Biochemist: The surface this antibody Fv covers on its target, a PqqD family protein from Nitrobacteraceae, is mostly helical, with a loop segment at the C-terminal end.

The target sequence: MKSCVVFRPNPPKLFMLNLNAWLIFELCDGSSPDHVAQRYRKSVADQMSEREADRHLTIGIKNLHDQGLIELKVTD

The starting Fv: VH: QVQLVQSGAEVKKPGASVKVSCKAFGYTSTLYFIHWVRQAPGQGLEWVGWINIYDGETRYAQKFQGRVTMTRDTSISTAYMELSRLRSDDTAVYYCARSEVFFRGVLDSWGQGTMVTVSS VL: DIQMTQSPSSVSASVGDRVTIACQASQYIDSNLNWYQQRPGKAPQLLIYKAYILESGVPSRFSGSGSGTDFTLTINSLQPEDFATYYCQQGYSLRLTFGGGTKLEIK

Predicted structure:
Amino acid sequence: MKSCVVFRPNPPKLFMLNLNAWLIFELCDGSSPDHVAQRYRKSVADQMSEREADRHLTIGIKNLHDQGLIELKVTD
Amino acid sequence: QVQLVQSGAEVKKPGASVKVSCKAFGYTSTLYFIHWVRQAPGQGLEWVGWINIYDGETRYAQKFQGRVTMTRDTSISTAYMELSRLRSDDTAVYYCARSEVFFRGVLDSWGQGTMVTVSS
Amino acid sequence: DIQMTQSPSSVSASVGDRVTIACQASQYIDSNLNWYQQRPGKAPQLLIYKAYILESGVPSRFSGSGSGTDFTLTINSLQPEDFATYYCQQGYSLRLTFGGGTKLEIK
């Protein structure tokens, strides 16, 4: 489980994650993109198609990255 | 939604270099890859390499190592592929294609292609 | 690099037919296999990714299956617009590779 860490830069900033953003944040535990996507699809299978899940995941990842809450690295 | 627009056709002599551009429209983020894929007349698709638009990291097909350089300018949403020491069998249509960071190997948008002709 | 072998290299079929195209990887690629359609004079377009997931706007008559090394693209009830060349491509490794293509021609 990952913790939500509140950073207080200058100026201070508090991040509020909705349920979807919180889920995606928790899935980004260092696992490969394939594994994260697979688990996200499963978690939202009753709500949307796999194609839609992948679209939502992409948007959520971009938002979390833009806020500095996750990092993205390409590995073999 | 996403559009990739490439520079125009090029005619080159053996030994020269060519630089093709690929401009992305409809994106608000740099979290994507641009791949380059070529197709010789009447032939199949051949992957040349990718560039990670966010950090500039590249990976090239083995046969192009040492002859290809991929770069990008995020301020104008444009990626470039430069192929040097051209020979006649480099004659092909060169496509750029995009993949999302989380789906790196999935080429979900393609440019219109750039014809590069290498002749003496 | 991972070699991708497509078969057949060409097929003739009629509107309404079912066509199956095979793709084989030289090593294990899990489900990281994508399918593209290319009409003459046009850029390729993504049809299916992750072996079985249809891209937005792709008709349900297209389907994909397989994992590991053996994959198939199936087109049920061919339509006139389906006559094109189809390519498989692995996205498992950092270096992508394509199959040789399968040209689907009208009979």

Structural biologist: Numbering runs sequentially along each chain, not by an antibody scheme. All structures and binding effects here come from computation, not measurement.

Biochemist: Would light-chain p.Ile53Gln leave binding unaffected?

Structural biologist: No, predicted binding drops sharply from the starting design, our reference. This CDR-L2 isoleucine rests against target Arg41, Glu50 and Arg51, and the mutant cannot be placed reliably. Those charged residues have hydrocarbon stems, which may prefer a nonpolar neighbor.

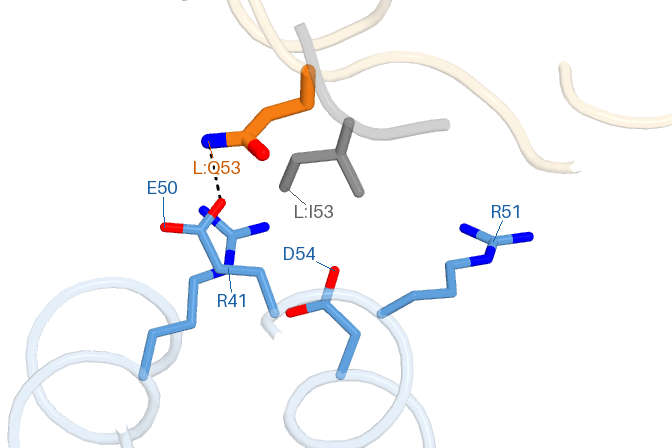
Light-chain p.Ile53Gln, with the old side chain gray, the new one orange, and target Arg41, Glu50, Arg51 and Asp54 blue. In every panel, a dashed line is a polar contact in that particular model; the text goes by what most predictions agree on, which may be fewer bonds.

Biochemist: Would the light-chain p.Asn32Lys mutant bind better or worse?

Structural biologist: Far worse, by prediction. The CDR-L1 asparagine hydrogen-bonds to target Asp34, whereas lysine yields no convincing complex. Its charge suits aspartate, but light-chain Lys50 already pairs there, so another long cation may crowd the site.

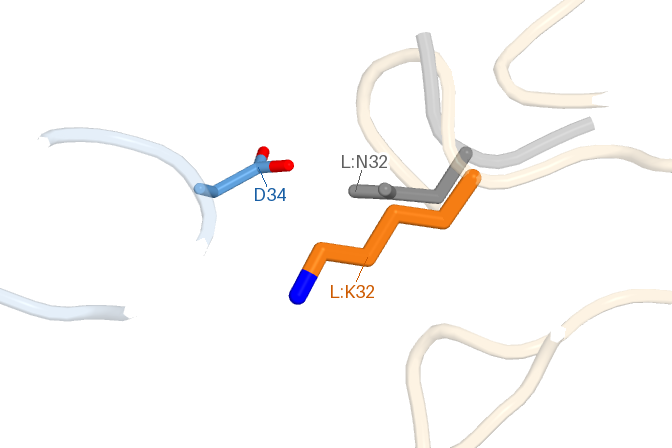
Light-chain p.Asn32Lys beside target Asp34.

Biochemist: Does light-chain p.Glu55Thr give better affinity?

Structural biologist: No, poorer predicted affinity. The CDR-L2 glutamate forms a salt bridge with target Arg51, which short, neutral threonine hardly reaches. That arginine gains a hydrogen bond to the light-chain Leu54 backbone but loses its packing with light-chain Tyr49, apparently a poor exchange overall.

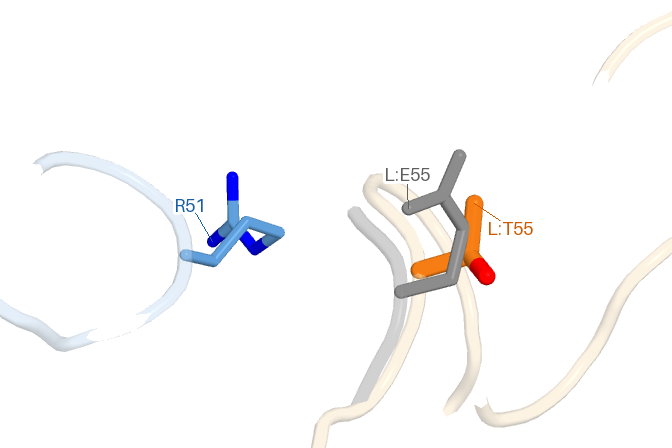
Light-chain p.Glu55Thr beside target Arg51.

Biochemist: Is binding indifferent to light-chain p.Leu94Tyr?

Structural biologist: No, modelled binding rises, and this mutant becomes the reference. Both side chains lie against target Asp76 from CDR-L3. Tyrosine's broad ring and polar hydroxyl may suit that acidic chain end better.

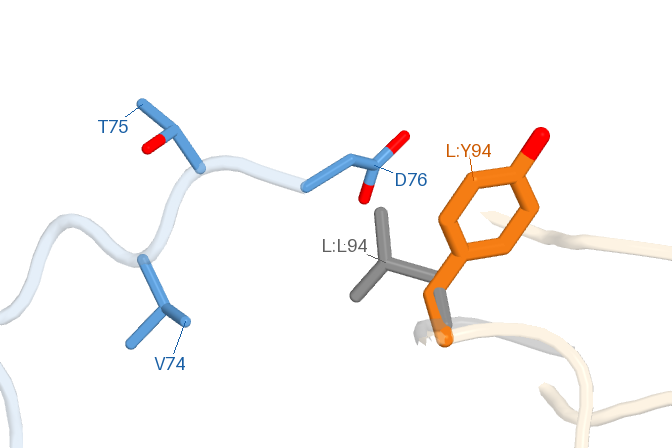
Light-chain p.Leu94Tyr with target Val74, Thr75 and Asp76.

Biochemist: Would light-chain p.Tyr49His bind better or worse than this reference?

Structural biologist: Much worse, as computed. This framework tyrosine packs against target Arg51 and Asp54 and hydrogen-bonds to the latter. The smaller histidine keeps only the hydrogen bond, and light-chain Glu55 loses its salt bridge to target Arg51. A new contact between heavy-chain Arg104 and target Val74 evidently cannot compensate.

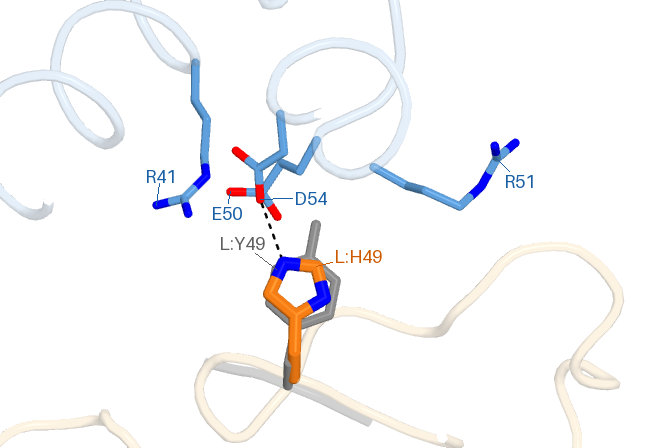
Light-chain p.Tyr49His with target Arg41, Glu50, Arg51 and Asp54.

Biochemist: Does light-chain p.Ile53His improve affinity?

Structural biologist: No, expected affinity is far poorer. Where isoleucine fits against target Arg41, Glu50 and Arg51, histidine gives no dependable binding mode. Like glutamine, it may be too polar or poorly shaped.

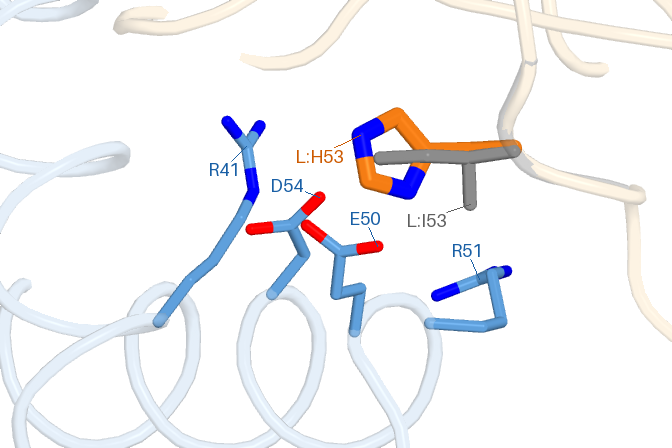
Light-chain p.Ile53His laid onto the earlier design's pose, near target Arg41, Glu50, Arg51 and Asp54.

Biochemist: Would heavy-chain p.Phe102Ile leave binding unaffected?

Structural biologist: Yes, essentially, in the prediction, so the reference keeps phenylalanine. Its ring reaches from CDR-H3 to target Pro33, Val36, Leu57 and Ile61. Isoleucine touches target Leu57, Thr58 and Ile61, while light-chain Ile53 loses contact with target Arg41. Covering part of this hydrophobic patch seems sufficient.

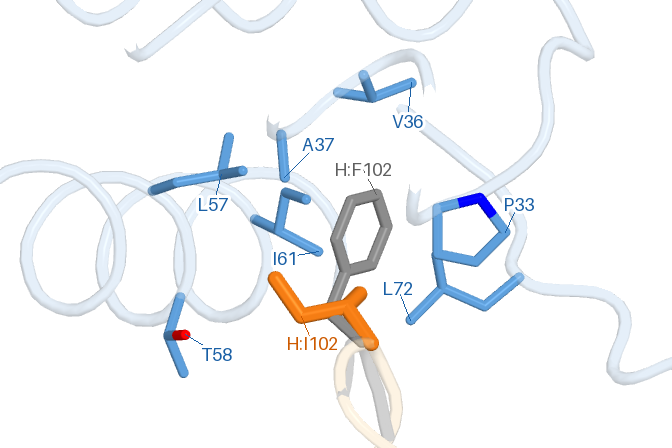
Heavy-chain p.Phe102Ile among target residues including Pro33, Val36, Leu57, Thr58 and Ile61.

Biochemist: Is heavy-chain p.Tyr54Lys better or worse for binding?

Structural biologist: Neither; it is predicted to be about the same, and tyrosine stays. Both residues lean on target His65 from CDR-H2, so lysine's methylene chain may stand in for the ring.

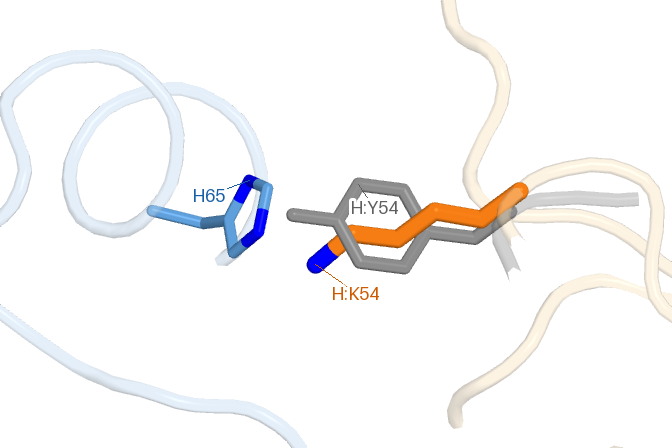
Heavy-chain p.Tyr54Lys beside target His65.

Biochemist: Does light-chain p.Tyr49Phe give better affinity than the reference?

Structural biologist: No, far poorer computed affinity. Tyrosine contacts target Arg51 and Asp54, but phenylalanine lacks the hydroxyl to bond with the aspartate, and no trustworthy arrangement emerges. Taken with histidine, this suggests the site needs both packing and hydrogen bonding.

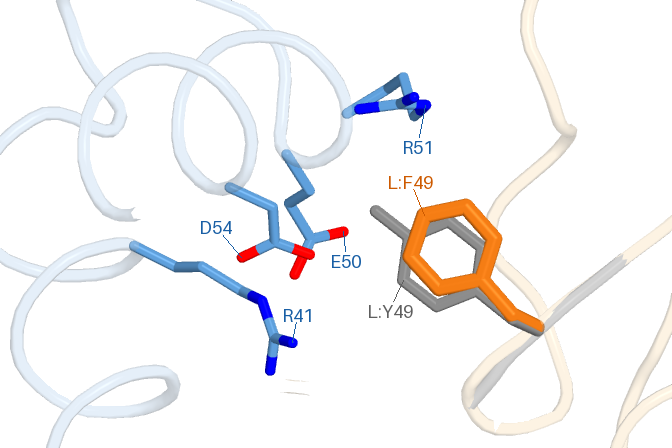
Light-chain p.Tyr49Phe overlaid on the earlier design's pose, near target Arg41, Glu50, Arg51 and Asp54.

Biochemist: Would binding stay the same with light-chain p.Ile53Trp?

Structural biologist: No, it is predicted to fall steeply. Isoleucine's fit against target Arg41, Glu50 and Arg51 again gives way to an uncertain placement. Tryptophan is hydrophobic but bulky, so size and shape probably matter too.

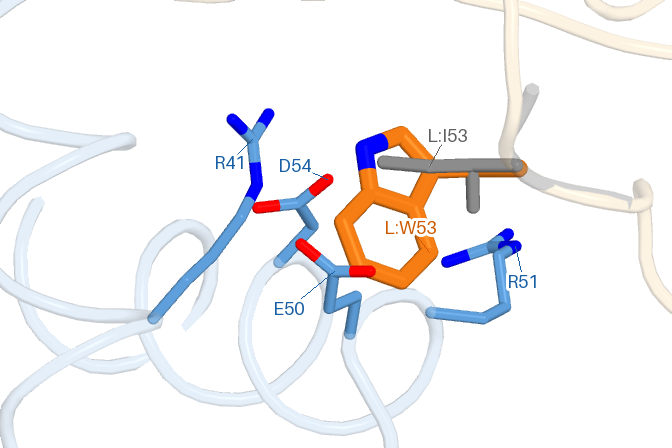
Light-chain p.Ile53Trp superposed on the earlier design's pose, near target Arg41, Glu50, Arg51 and Asp54.

Biochemist: Would the light-chain p.Ser56Phe mutant bind better or worse?

Structural biologist: Better, as modelled, and it becomes the reference, retaining light-chain Tyr94. The CDR-L2 serine only grazes target Arg51, whereas phenylalanine lies across target Arg51, Glu52 and Arg55. The ring probably covers their hydrocarbon stems, and aromatic faces can also attract arginine's positive charge.

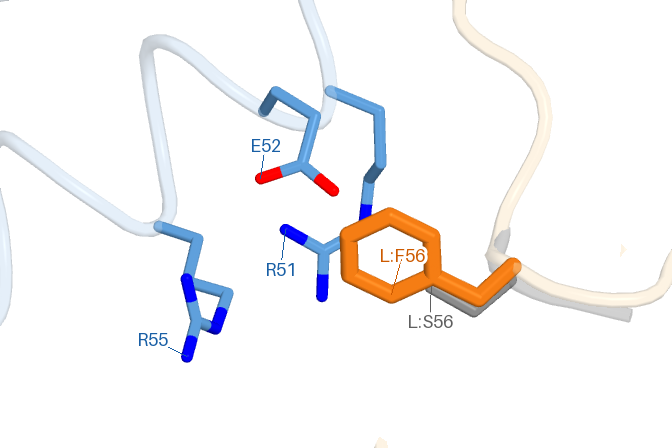
Light-chain p.Ser56Phe with target Arg51, Glu52 and Arg55.

Biochemist: Does heavy-chain p.Arg59His raise affinity?

Structural biologist: No, predicted affinity is poorer. In the reference, this CDR-H2 arginine forms a salt bridge with target Asp76. Histidine, shorter and mostly neutral, makes no lasting target contact.

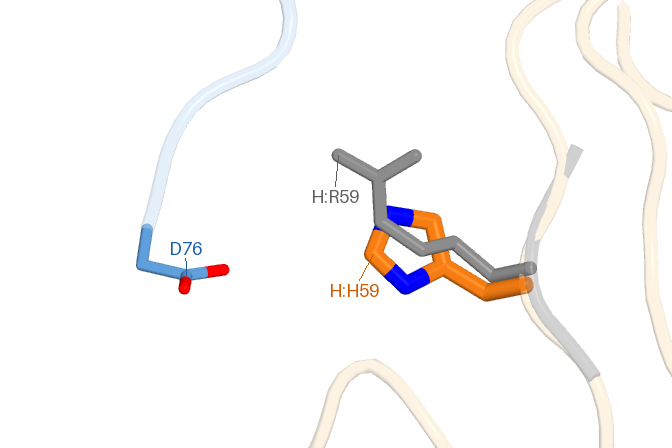
Heavy-chain p.Arg59His with target Asp76.

Biochemist: Would light-chain p.Tyr94Lys leave binding unchanged?

Structural biologist: No, computed binding drops. Lysine touches target Asp76 as tyrosine does, but the salt bridge from heavy-chain Arg59 disappears. The ring may help hold the aspartate where that arginine can reach it.

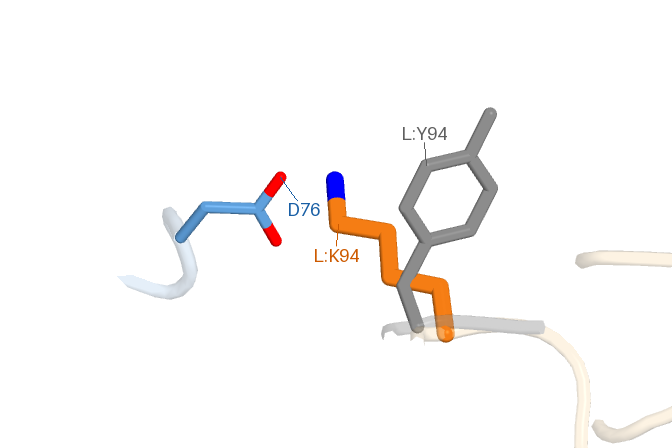
Light-chain p.Tyr94Lys beside target Asp76.

Biochemist: Would heavy-chain p.Arg59Ala bind better or worse than the reference?

Structural biologist: Worse, by prediction. Alanine gives up the salt bridge to target Asp76 and finds no consistent contact instead. As with histidine, the likely cost is lost reach and charge.

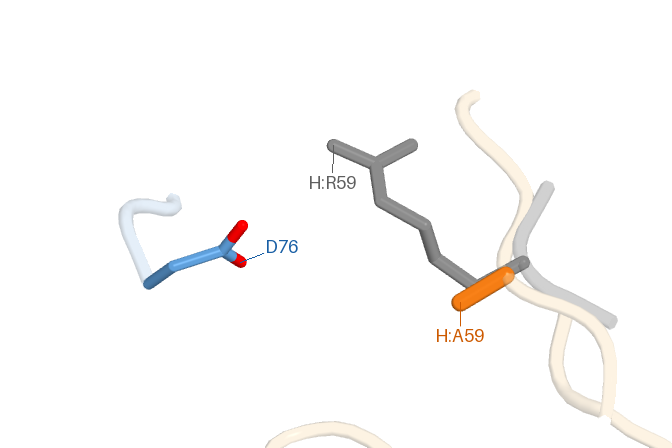
Heavy-chain p.Arg59Ala with target Asp76.

Biochemist: Does light-chain p.Tyr94Leu, restoring the starting residue, give better affinity?

Structural biologist: No, poorer modelled affinity. Leucine still meets target Asp76, but heavy-chain Arg59 loses its salt bridge there, and heavy-chain Arg104 loses its hydrogen bond to the target Thr75 backbone. This again suggests that tyrosine supports its neighbors' contacts.

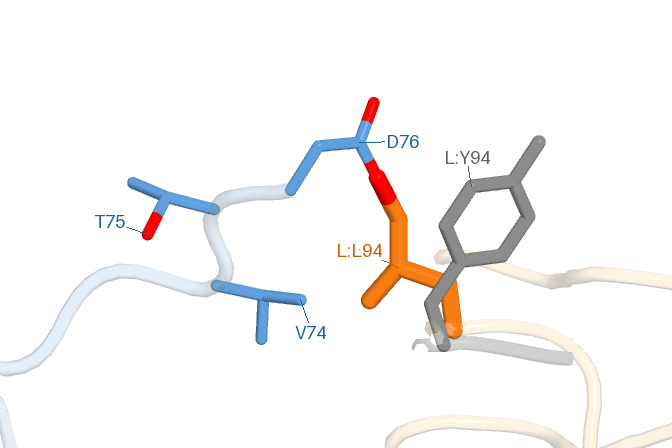
Light-chain p.Tyr94Leu with target Val74, Thr75 and Asp76.

Biochemist: Is binding unaffected by heavy-chain p.Arg104Ser?

Structural biologist: No, it is expected to weaken. The CDR-H3 arginine hydrogen-bonds to the target Thr75 backbone, while serine, presumably too short, has no stable hold on the target. Added packing between light-chain Lys50 and target Asp34 does not appear to offset that.

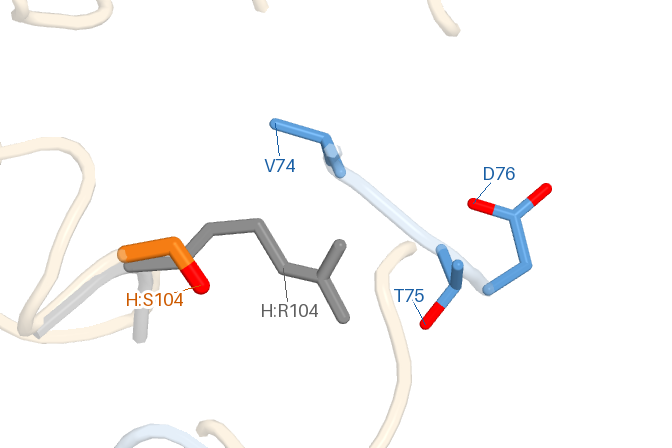
Heavy-chain p.Arg104Ser with target Val74, Thr75 and Asp76.

Biochemist: Which design comes out best overall?

Structural biologist: The one carrying light-chain p.Leu94Tyr and p.Ser56Phe. It is predicted to bind far better than the start, with moderate confidence in the modelled interface.

Its sequence: VH: QVQLVQSGAEVKKPGASVKVSCKAFGYTSTLYFIHWVRQAPGQGLEWVGWINIYDGETRYAQKFQGRVTMTRDTSISTAYMELSRLRSDDTAVYYCARSEVFFRGVLDSWGQGTMVTVSS VL: DIQMTQSPSSVSASVGDRVTIACQASQYIDSNLNWYQQRPGKAPQLLIYKAYILEFGVPSRFSGSGSGTDFTLTINSLQPEDFATYYCQQGYSYRLTFGGGTKLEIK

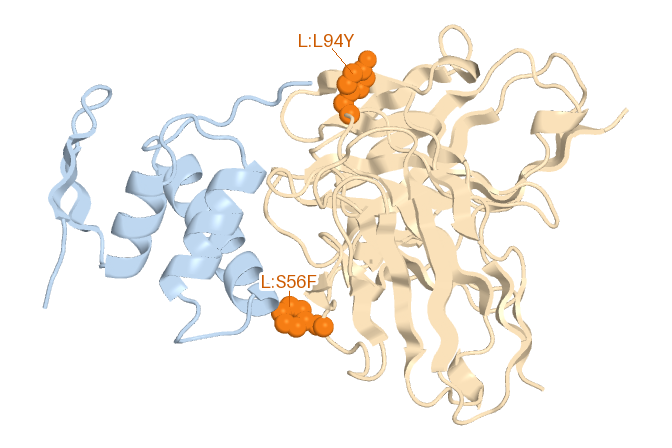
The whole final complex, with the target pale blue, the binder pale orange, and side chains that differ from the start as orange spheres.

Biochemist: What does this target want from a binder?

Structural biologist: Around target Arg51, the predictions favor close packing on charged helical residues, plus specific polar partners. That means compact, nonpolar light-chain Ile53, light-chain Tyr49 with both ring and hydroxyl, acidic light-chain Glu55 and aromatic light-chain Phe56. At target Asp34, they favor the small amide of light-chain Asn32. At the target's C-terminus, they favor light-chain Tyr94 together with the long, positive heavy-chain Arg59 and Arg104.

The hydrophobic patch accepts phenylalanine or isoleucine at heavy-chain position 102, and target His65 accepts tyrosine or lysine at heavy-chain position 54. The predictions argue against shortening either arginine, neutralizing light-chain Glu55, or adding lysine merely because an aspartate is near. Above all, they disfavor polar or bulky replacements for light-chain Ile53, trimming light-chain Tyr49, and lysine in place of light-chain Asn32.